Side-chain swaps in a nanobody directed at a DUF1330 domain-containing protein

The target, a DUF1330 domain-containing protein from Bacteroidota, is represented by this sequence: MDDYIINVGKIEEWQMIKDIPSLDELFQRAKRVLVGGGTVALVREQRDGTSYRFEEFTNLDDFETYKRNVYKYLVE

The binder is a nanobody that begins with this sequence: QVQLVESGGGSVQAGGSLRLSCAASGVTSKIKYMGWFRQAPGKQREFVAAIRIAYGKTYYADSVKGRFTITRDNAKNTMYLQMDSLKPEDTAVYYCNALVPTDDDIGEIYWGQGTQVTVSS

This is the structural model for those sequences.
Amino acid sequence: MDDYIINVGKIEEWQMIKDIPSLDELFQRAKRVLVGGGTVALVREQRDGTSYRFEEFTNLDDFETYKRNVYKYLVE
Amino acid sequence: QVQLVESGGGSVQAGGSLRLSCAASGVTSKIKYMGWFRQAPGKQREFVAAIRIAYGKTYYADSVKGRFTITRDNAKNTMYLQMDSLKPEDTAVYYCNALVPTDDDIGEIYWGQGTQVTVSS
Repeated sequence: MDDYIINVGKIEEWQMIKDIPSLDELFQRAKRVLVGGGTVALVREQRDGTSYRFEEFTNLDDFETYKRNVYKYLVE
Repeated sequence: QVQLVESGGGSVQAGGSLRLSCAASGVTSKIKYMGWFRQAPGKQREFVAAIRIAYGKTYYADSVKGRFTITRDNAKNTMYLQMDSLKPEDTAVYYCNALVPTDDDIGEIYWGQGTQVTVSS
């Protein structure tokens, strides 16, 4: 299994409805993949149902920064 | 870069109805979600309802399902919250918000100033 795929539209949905448990679970799973030497990729789903990859993480520090920014708007 | 202005708040008796409006201006073409939160005195701001702009999917807190309806007028960049069967527990300041993706692919959330809704028993 080469990549763990995160649909950013789902993260945005969970930010909008303040679904913290879903965000926590996703980020915990992604962290396990990175610690295990895998890659975490961000994708967006387009209107026609196809997805495109626009970001990849291979190190935990960069991914933790992304996570921190996602949670930043939830607490303000 | 997005400004949101709520209107339609007021006082009603329990069982009554109100319709809130949220007008968006600025760089509105990038808004992905619009929604409503509310905050009663001494409580945390809580989610009420949201709508995904592209597909029209709606989301409701359990406490308002079946009583509140969120809709959007694409031509006017305006979102509405129809509030029926109002209860005293619905008394709060209602805030609209909007989610706009940043260059870092993080949803940035913009907030309006709030409009007061008061429901008397």

Residues are numbered sequentially along each chain, without an antibody numbering scheme. All structures and changes in binding described here are computed predictions, and none has been measured at the bench.

The site is largely helical. One stretch of the target presents V8, E12, E13, Q15, M16 and I17, followed by K18 in a loop. A second supplies Y66, N69 and V70, with Y73 just beyond, while strands contribute L42, R44, F54 and E55.

In the starting model, binder Y33, A50, N97 and L99 gather around target M16, and binder K32 forms a salt bridge with target E12. Binder F47 and Y59 rest on target I17, while the CDR3 loop reaches toward target F54, Y66 and Y73. Each candidate is compared with the baseline, the best design so far, which at first is the starting nanobody.

(1) The first candidate carries I106E in CDR3, where the isoleucine lies against target Y66, N69 and Y73. The swap is expected to hurt severely, and the baseline stands. No reliable bound arrangement emerges, so the glutamate's contacts cannot be described. A plausible cause is the cost of stripping water from a carboxylate and placing it between tyrosines, with no positive partner among the residues the isoleucine touched.

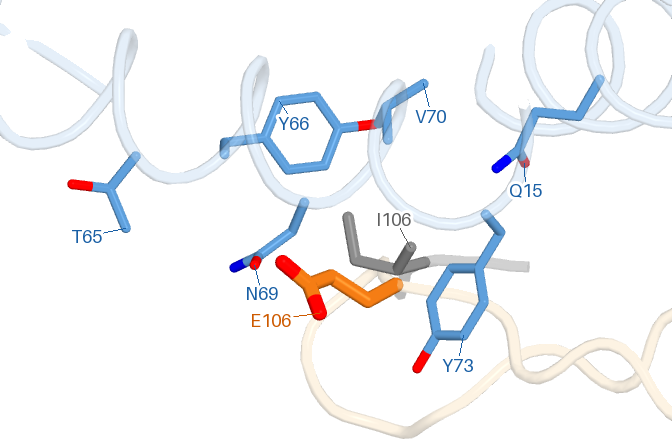
Binder I106E, laid onto the earlier design's pose, with the old side chain in gray, the new one in orange and target Q15, T65, Y66, N69, V70 and Y73 in blue. In every panel, a dashed line is a polar contact in that particular model; only those that persist from model to model count as bonds in the text.

(2) N97A shortens a CDR3 asparagine that touches target M16. This change is expected to help, and it enters the baseline. The alanine only grazes M16, but F37 of the binder's framework now meets that methionine. Removing a polar amide probably gives the methionine a more hydrophobic setting and room to settle against the phenylalanine ring.

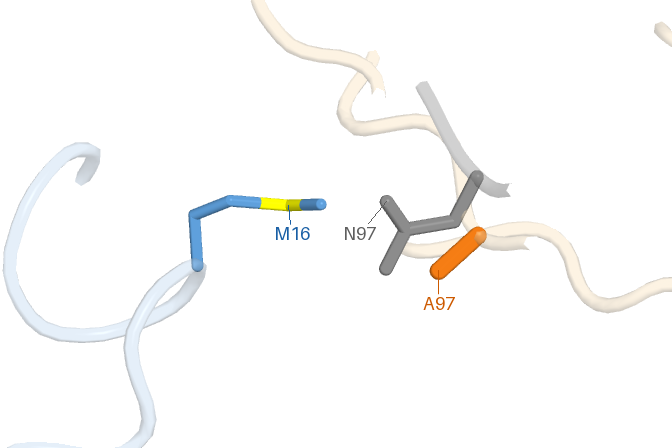
Binder N97A beside target M16.

(3) In D105W, tryptophan replaces a CDR3 aspartate that forms a salt bridge with target R44 and touches target F54. The swap is expected to help, so the baseline becomes N97A/D105W. The tryptophan lies against target V8, L42, R44, R53, E55 and Y66, and a backbone hydrogen bond links it to Y66. This partly hydrophobic patch seems to suit an uncharged residue better than aspartate, even at the price of a salt bridge. The gain need not come from the large ring, since shedding the charge or forming the backbone bond could account for it.

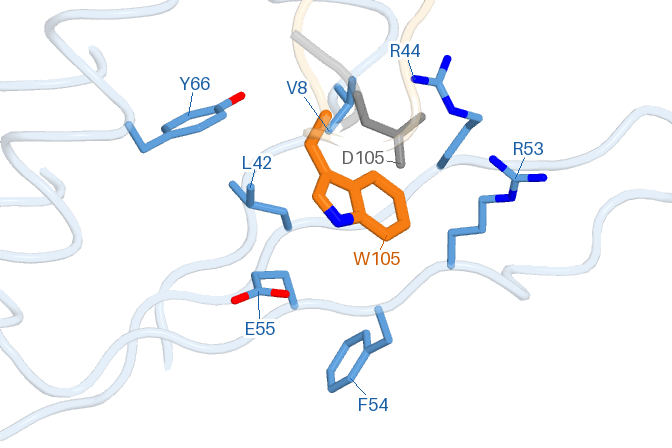
Binder D105W among target V8, L42, R44, R53, F54, E55 and Y66.

(4) Y33I places isoleucine in CDR1, where tyrosine rests on target E13 and M16. It is expected to hurt greatly and is not kept. The isoleucine touches target E12, E13 and M16, so its own contacts do not explain the loss. Elsewhere, binder K32 loses its salt bridge to target E12, binder R45 its backbone hydrogen bond with target K18, and binder A50 its contact with target M16. New polar links form from binder R52 to target G9 and E12, and from binder Y55 to target Q46. The pattern suggests that trading a flat ring for a branched side chain shifts the binder into a poorer fit.

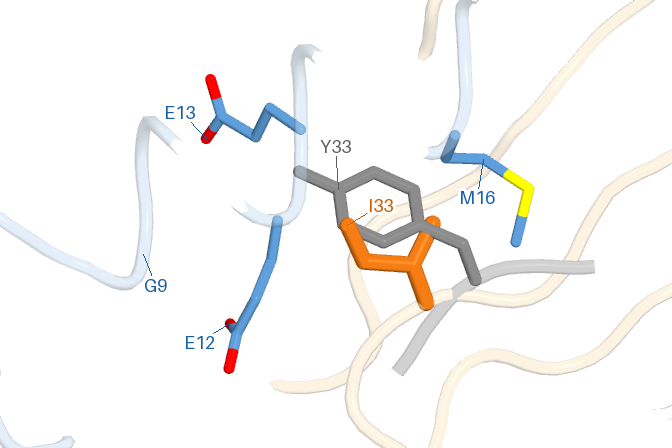
Binder Y33I with target G9, E12, E13 and M16.

(5) The next swap, D103G, removes the side chain of a CDR3 aspartate that has no consistent contact with the target. The change is expected to hurt, and aspartate stays. The glycine just brushes target R44, and binder K32 gains packing against target E12, neither of which accounts for the result. One possibility is that glycine loosens the loop, making its bound shape more costly to adopt.

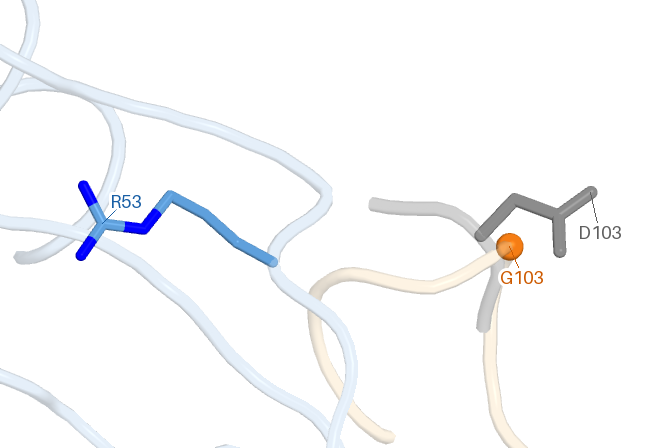
Binder D103G shown with target R53.

(6) G107P alters a CDR3 glycine whose backbone hydrogen-bonds to target Q15. Proline here is expected to hurt, leaving the baseline as it is. It touches Q15 without the hydrogen bond, while binder W105 loses its backbone bond with target Y66 and binder E108 parts from target Y73. Proline has no amide hydrogen and restricts backbone angles, so the loop probably cannot make the close approach that glycine allows.

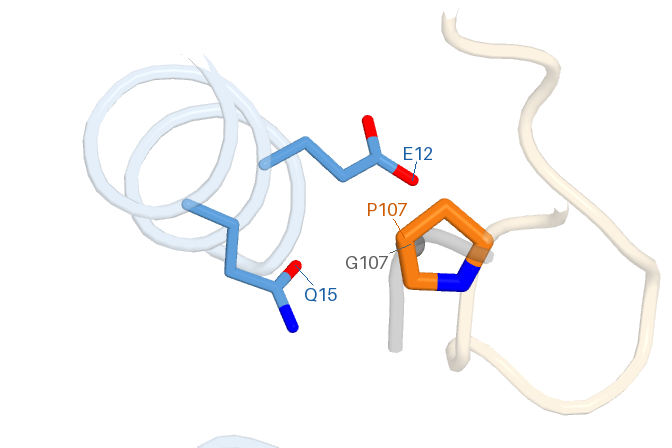
Binder G107P near target E12 and Q15.

(7) Y33F removes only the hydroxyl from the CDR1 tyrosine that contacts target E13 and M16. Little difference is expected, and the baseline keeps tyrosine. Phenylalanine lies against target E12, E13 and M16, with no contacts gained or lost elsewhere. Set beside the isoleucine result, this implies that the aromatic ring matters and the hydroxyl is dispensable.

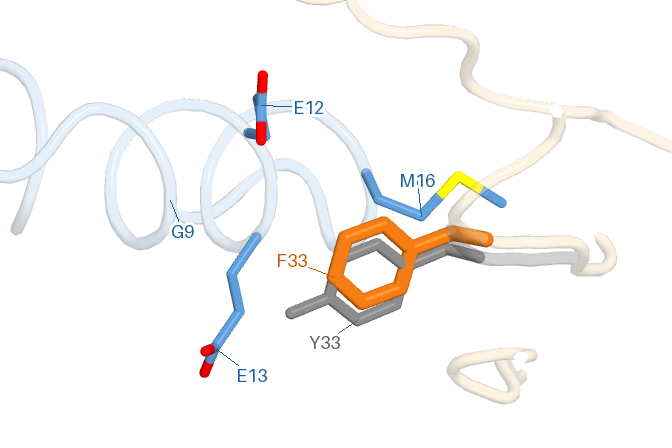
Binder Y33F with target G9, E12, E13 and M16.

(8) In CDR2, Y59L exchanges a tyrosine that spans target E13 and I17 for leucine. This swap is expected to hurt and is set aside. Leucine retains the contact with E13 but no longer reaches I17. Hydrophobic character alone appears insufficient, perhaps because it takes the length and broad face of the ring to cover both target residues.

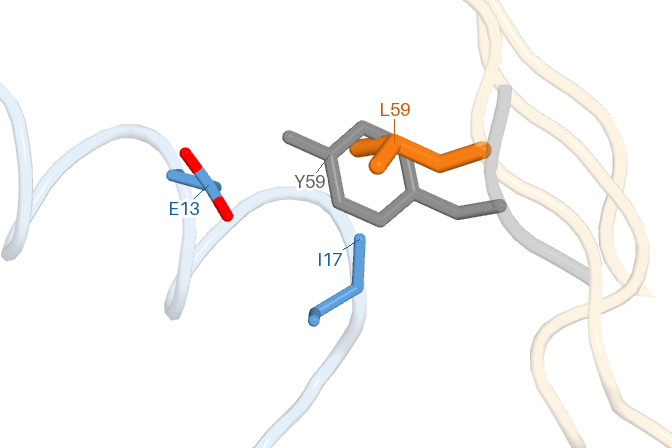
Binder Y59L beside target E13 and I17.

(9) I106T puts threonine in place of the CDR3 isoleucine, which in the current baseline touches target Y66, N69, V70 and Y73. The swap is expected to help and is carried forward, giving N97A/D105W/I106T. Threonine keeps N69 and V70, gives up packing against the two tyrosines, and hydrogen-bonds to target Q15. That bond likely outweighs the lost packing. Unlike glutamate, threonine offers a polar group while remaining small, neutral and branched like the original residue.

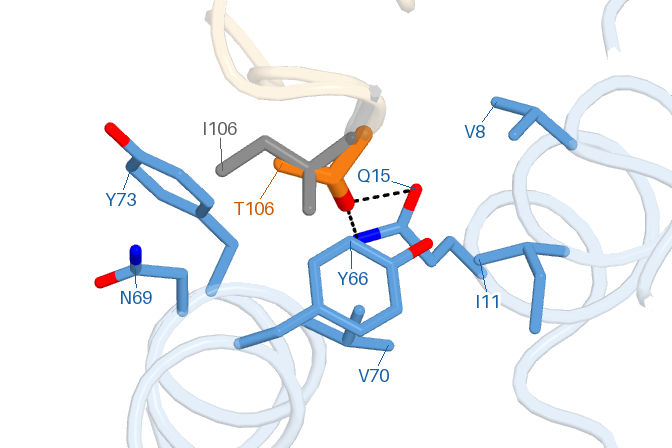
Binder I106T among target V8, I11, Q15, Y66, N69, V70 and Y73.

(10) Y33I is now applied to the updated baseline, in which the tyrosine contacts target E12, E13 and M16. Once more it is expected to hurt badly, and it is discarded. Isoleucine touches the same residues, yet the links from binder K32, R45 and A50 to target E12, K18 and M16, respectively, again disappear. Binder R52 gains a hydrogen bond to the backbone of target G9, along with packing and a salt bridge at target E13. The repeated losses strengthen the inference that the ring positions the surrounding interface.

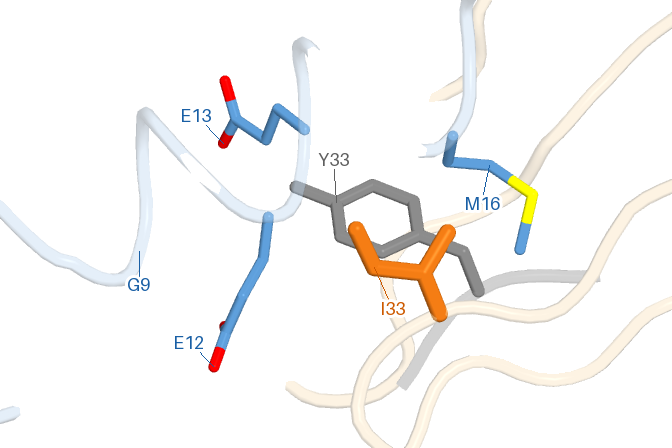
Binder Y33I in the threonine-bearing design, with target G9, E12, E13 and M16.

(11) Y59K introduces a positive charge where the CDR2 tyrosine lies across target E13 and I17. Lysine is expected to hurt, so tyrosine remains. The new side chain touches only I17 and forms no salt bridge with E13. Leucine and lysine thus each keep a different half of the tyrosine's footprint, which suggests that covering both halves matters. A nearby opposite charge does not guarantee an ion pair.

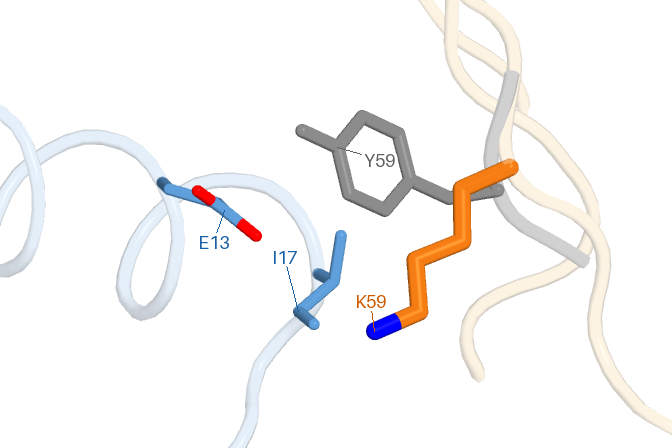
Binder Y59K beside target E13 and I17.

(12) G107L adds a hydrophobic side chain to the CDR3 glycine that bonds through its backbone to target Q15. The swap is expected to hurt severely and is not adopted. The prediction yields no trustworthy placement of the binder, leaving the new contacts unknown. Together with the proline result, this suggests that the position has little room for a side chain or needs a backbone shape that glycine adopts most easily.

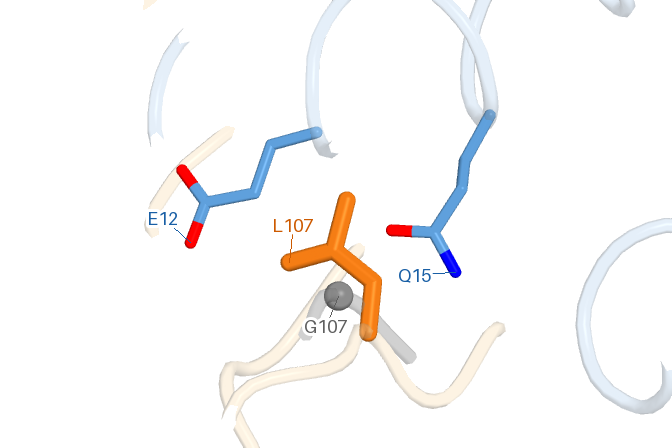
Binder G107L with target E12 and Q15.

(13) W105F reduces the ring system of the CDR3 tryptophan, which now touches target V8, L42, F54, E55 and Y66 and has a backbone hydrogen bond with Y66. The swap is expected neither to help nor to hurt appreciably, and tryptophan is retained. Phenylalanine preserves the backbone bond and the packing against V8, L42 and F54. The tryptophan's further reach to E55 and Y66 therefore seems to add little.

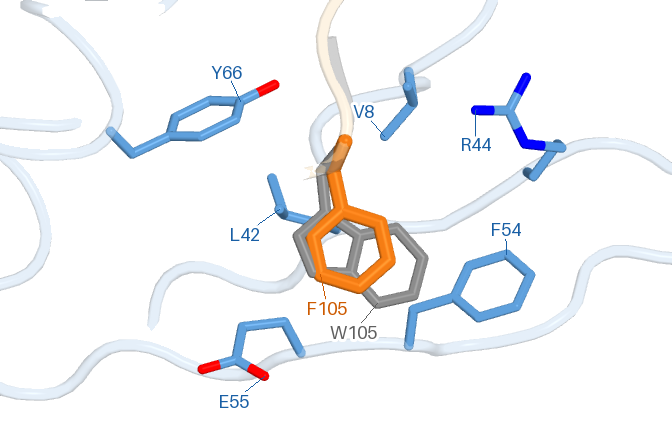
Binder W105F among target V8, L42, R44, F54, E55 and Y66.

(14) L99N substitutes a polar side chain of similar size for the CDR3 leucine that sits against target E12 and M16. This candidate's swap is expected to hurt greatly, and leucine stays. Asparagine touches E12 and hydrogen-bonds to its backbone, but loses M16. Target E12 also loses its salt bridge with binder K32 and its contact with binder P101, while binder D104 gains contact with target N69. The new hydrogen bond apparently cannot repay the loss of nonpolar cover on the methionine and the disturbance around it.

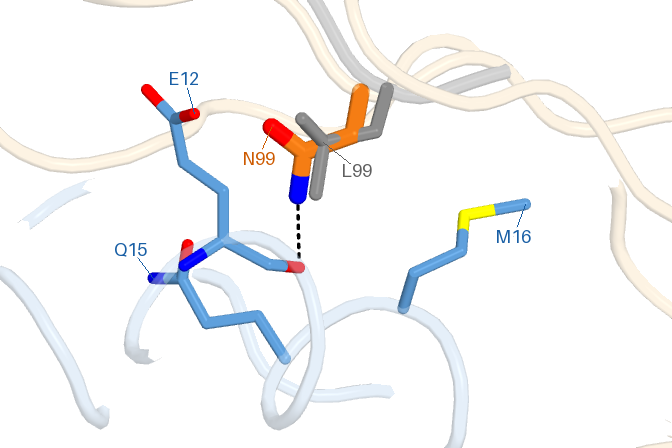
Binder L99N near target E12, Q15 and M16.

(15) W105A leaves only a methyl group where the tryptophan contacts target V8, L42, F54, E55 and Y66. Predicted binding is about the same, and the baseline is unchanged. Alanine still touches V8 and F54 and keeps the backbone hydrogen bond with Y66. Since tryptophan, phenylalanine and alanine fare alike, the earlier gain at this position probably comes from removing aspartate and establishing the backbone bond, with little owed to bulk.

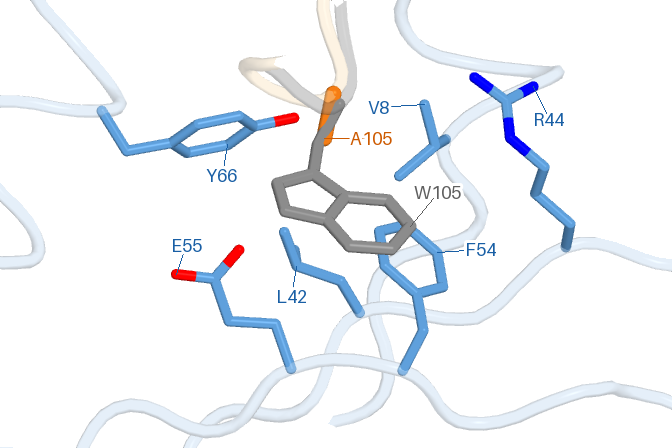
Binder W105A among target V8, L42, R44, F54, E55 and Y66.

(16) D104E lengthens by one methylene group a CDR3 aspartate that only skims target Y66. No appreciable change is expected, and the swap is not carried forward. Glutamate makes glancing contacts with target Y66, N69 and K72, without a salt bridge to the lysine. The position appears to lie at the rim of the interface, where either acidic side chain serves.

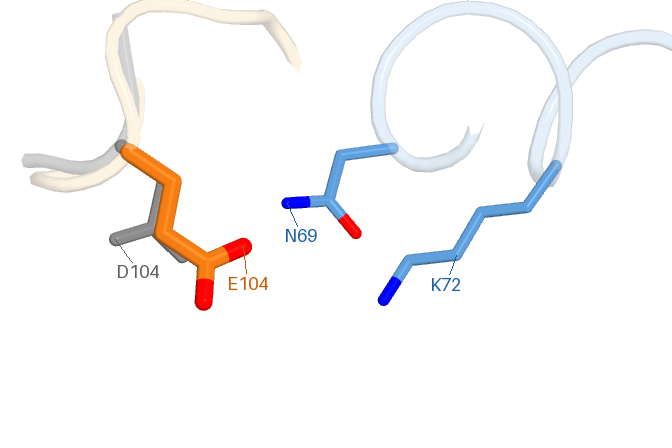
Binder D104E beside target N69 and K72.

The best design overall is N97A/D105W/I106T, with this sequence: QVQLVESGGGSVQAGGSLRLSCAASGVTSKIKYMGWFRQAPGKQREFVAAIRIAYGKTYYADSVKGRFTITRDNAKNTMYLQMDSLKPEDTAVYYCAALVPTDDWTGEIYWGQGTQVTVSS

Together, its three swaps are expected to help greatly relative to the starting nanobody, although the interface is predicted with only moderate confidence.

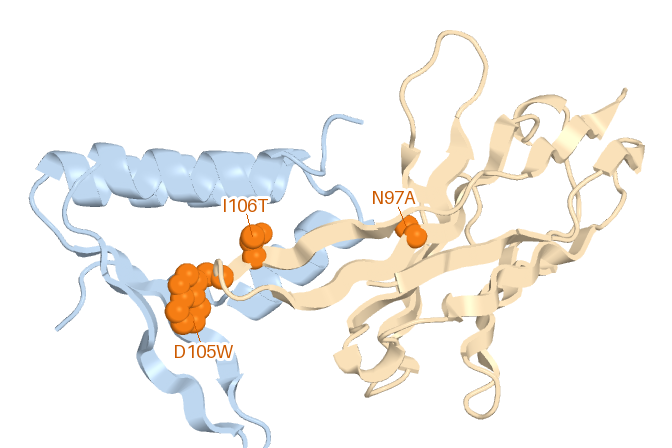
The whole final complex, with the target in pale blue, the binder in pale orange and the side chains changed by N97A/D105W/I106T as orange spheres.

The predictions favor a binder that surrounds target M16 with nonpolar groups: an aromatic ring at binder position 33, either tyrosine or phenylalanine, leucine at 99, and a small alanine at 97 that appears to let binder F37 join in. They also favor tyrosine at binder position 59, spanning target E13 and I17. The salt bridge from binder K32 to target E12 and the links from binder R45 to target K18 and E76 accompany the preferred fit, though no swap tests these binder residues directly.

Further along CDR3, the predictions favor hydrogen bonding over bulk. Binder position 105 does well with an uncharged, hydrophobic residue, large or small, that keeps the backbone bond with target Y66, while threonine at 106 and glycine at 107 both engage target Q15. Position 104 accepts either acid. The binder changes to avoid are negative charge at 105 or 106, proline or a bulky side chain at 107, glycine at 103, a polar amide at 97 or 99, and loss of the aromatic ring at 33 or 59.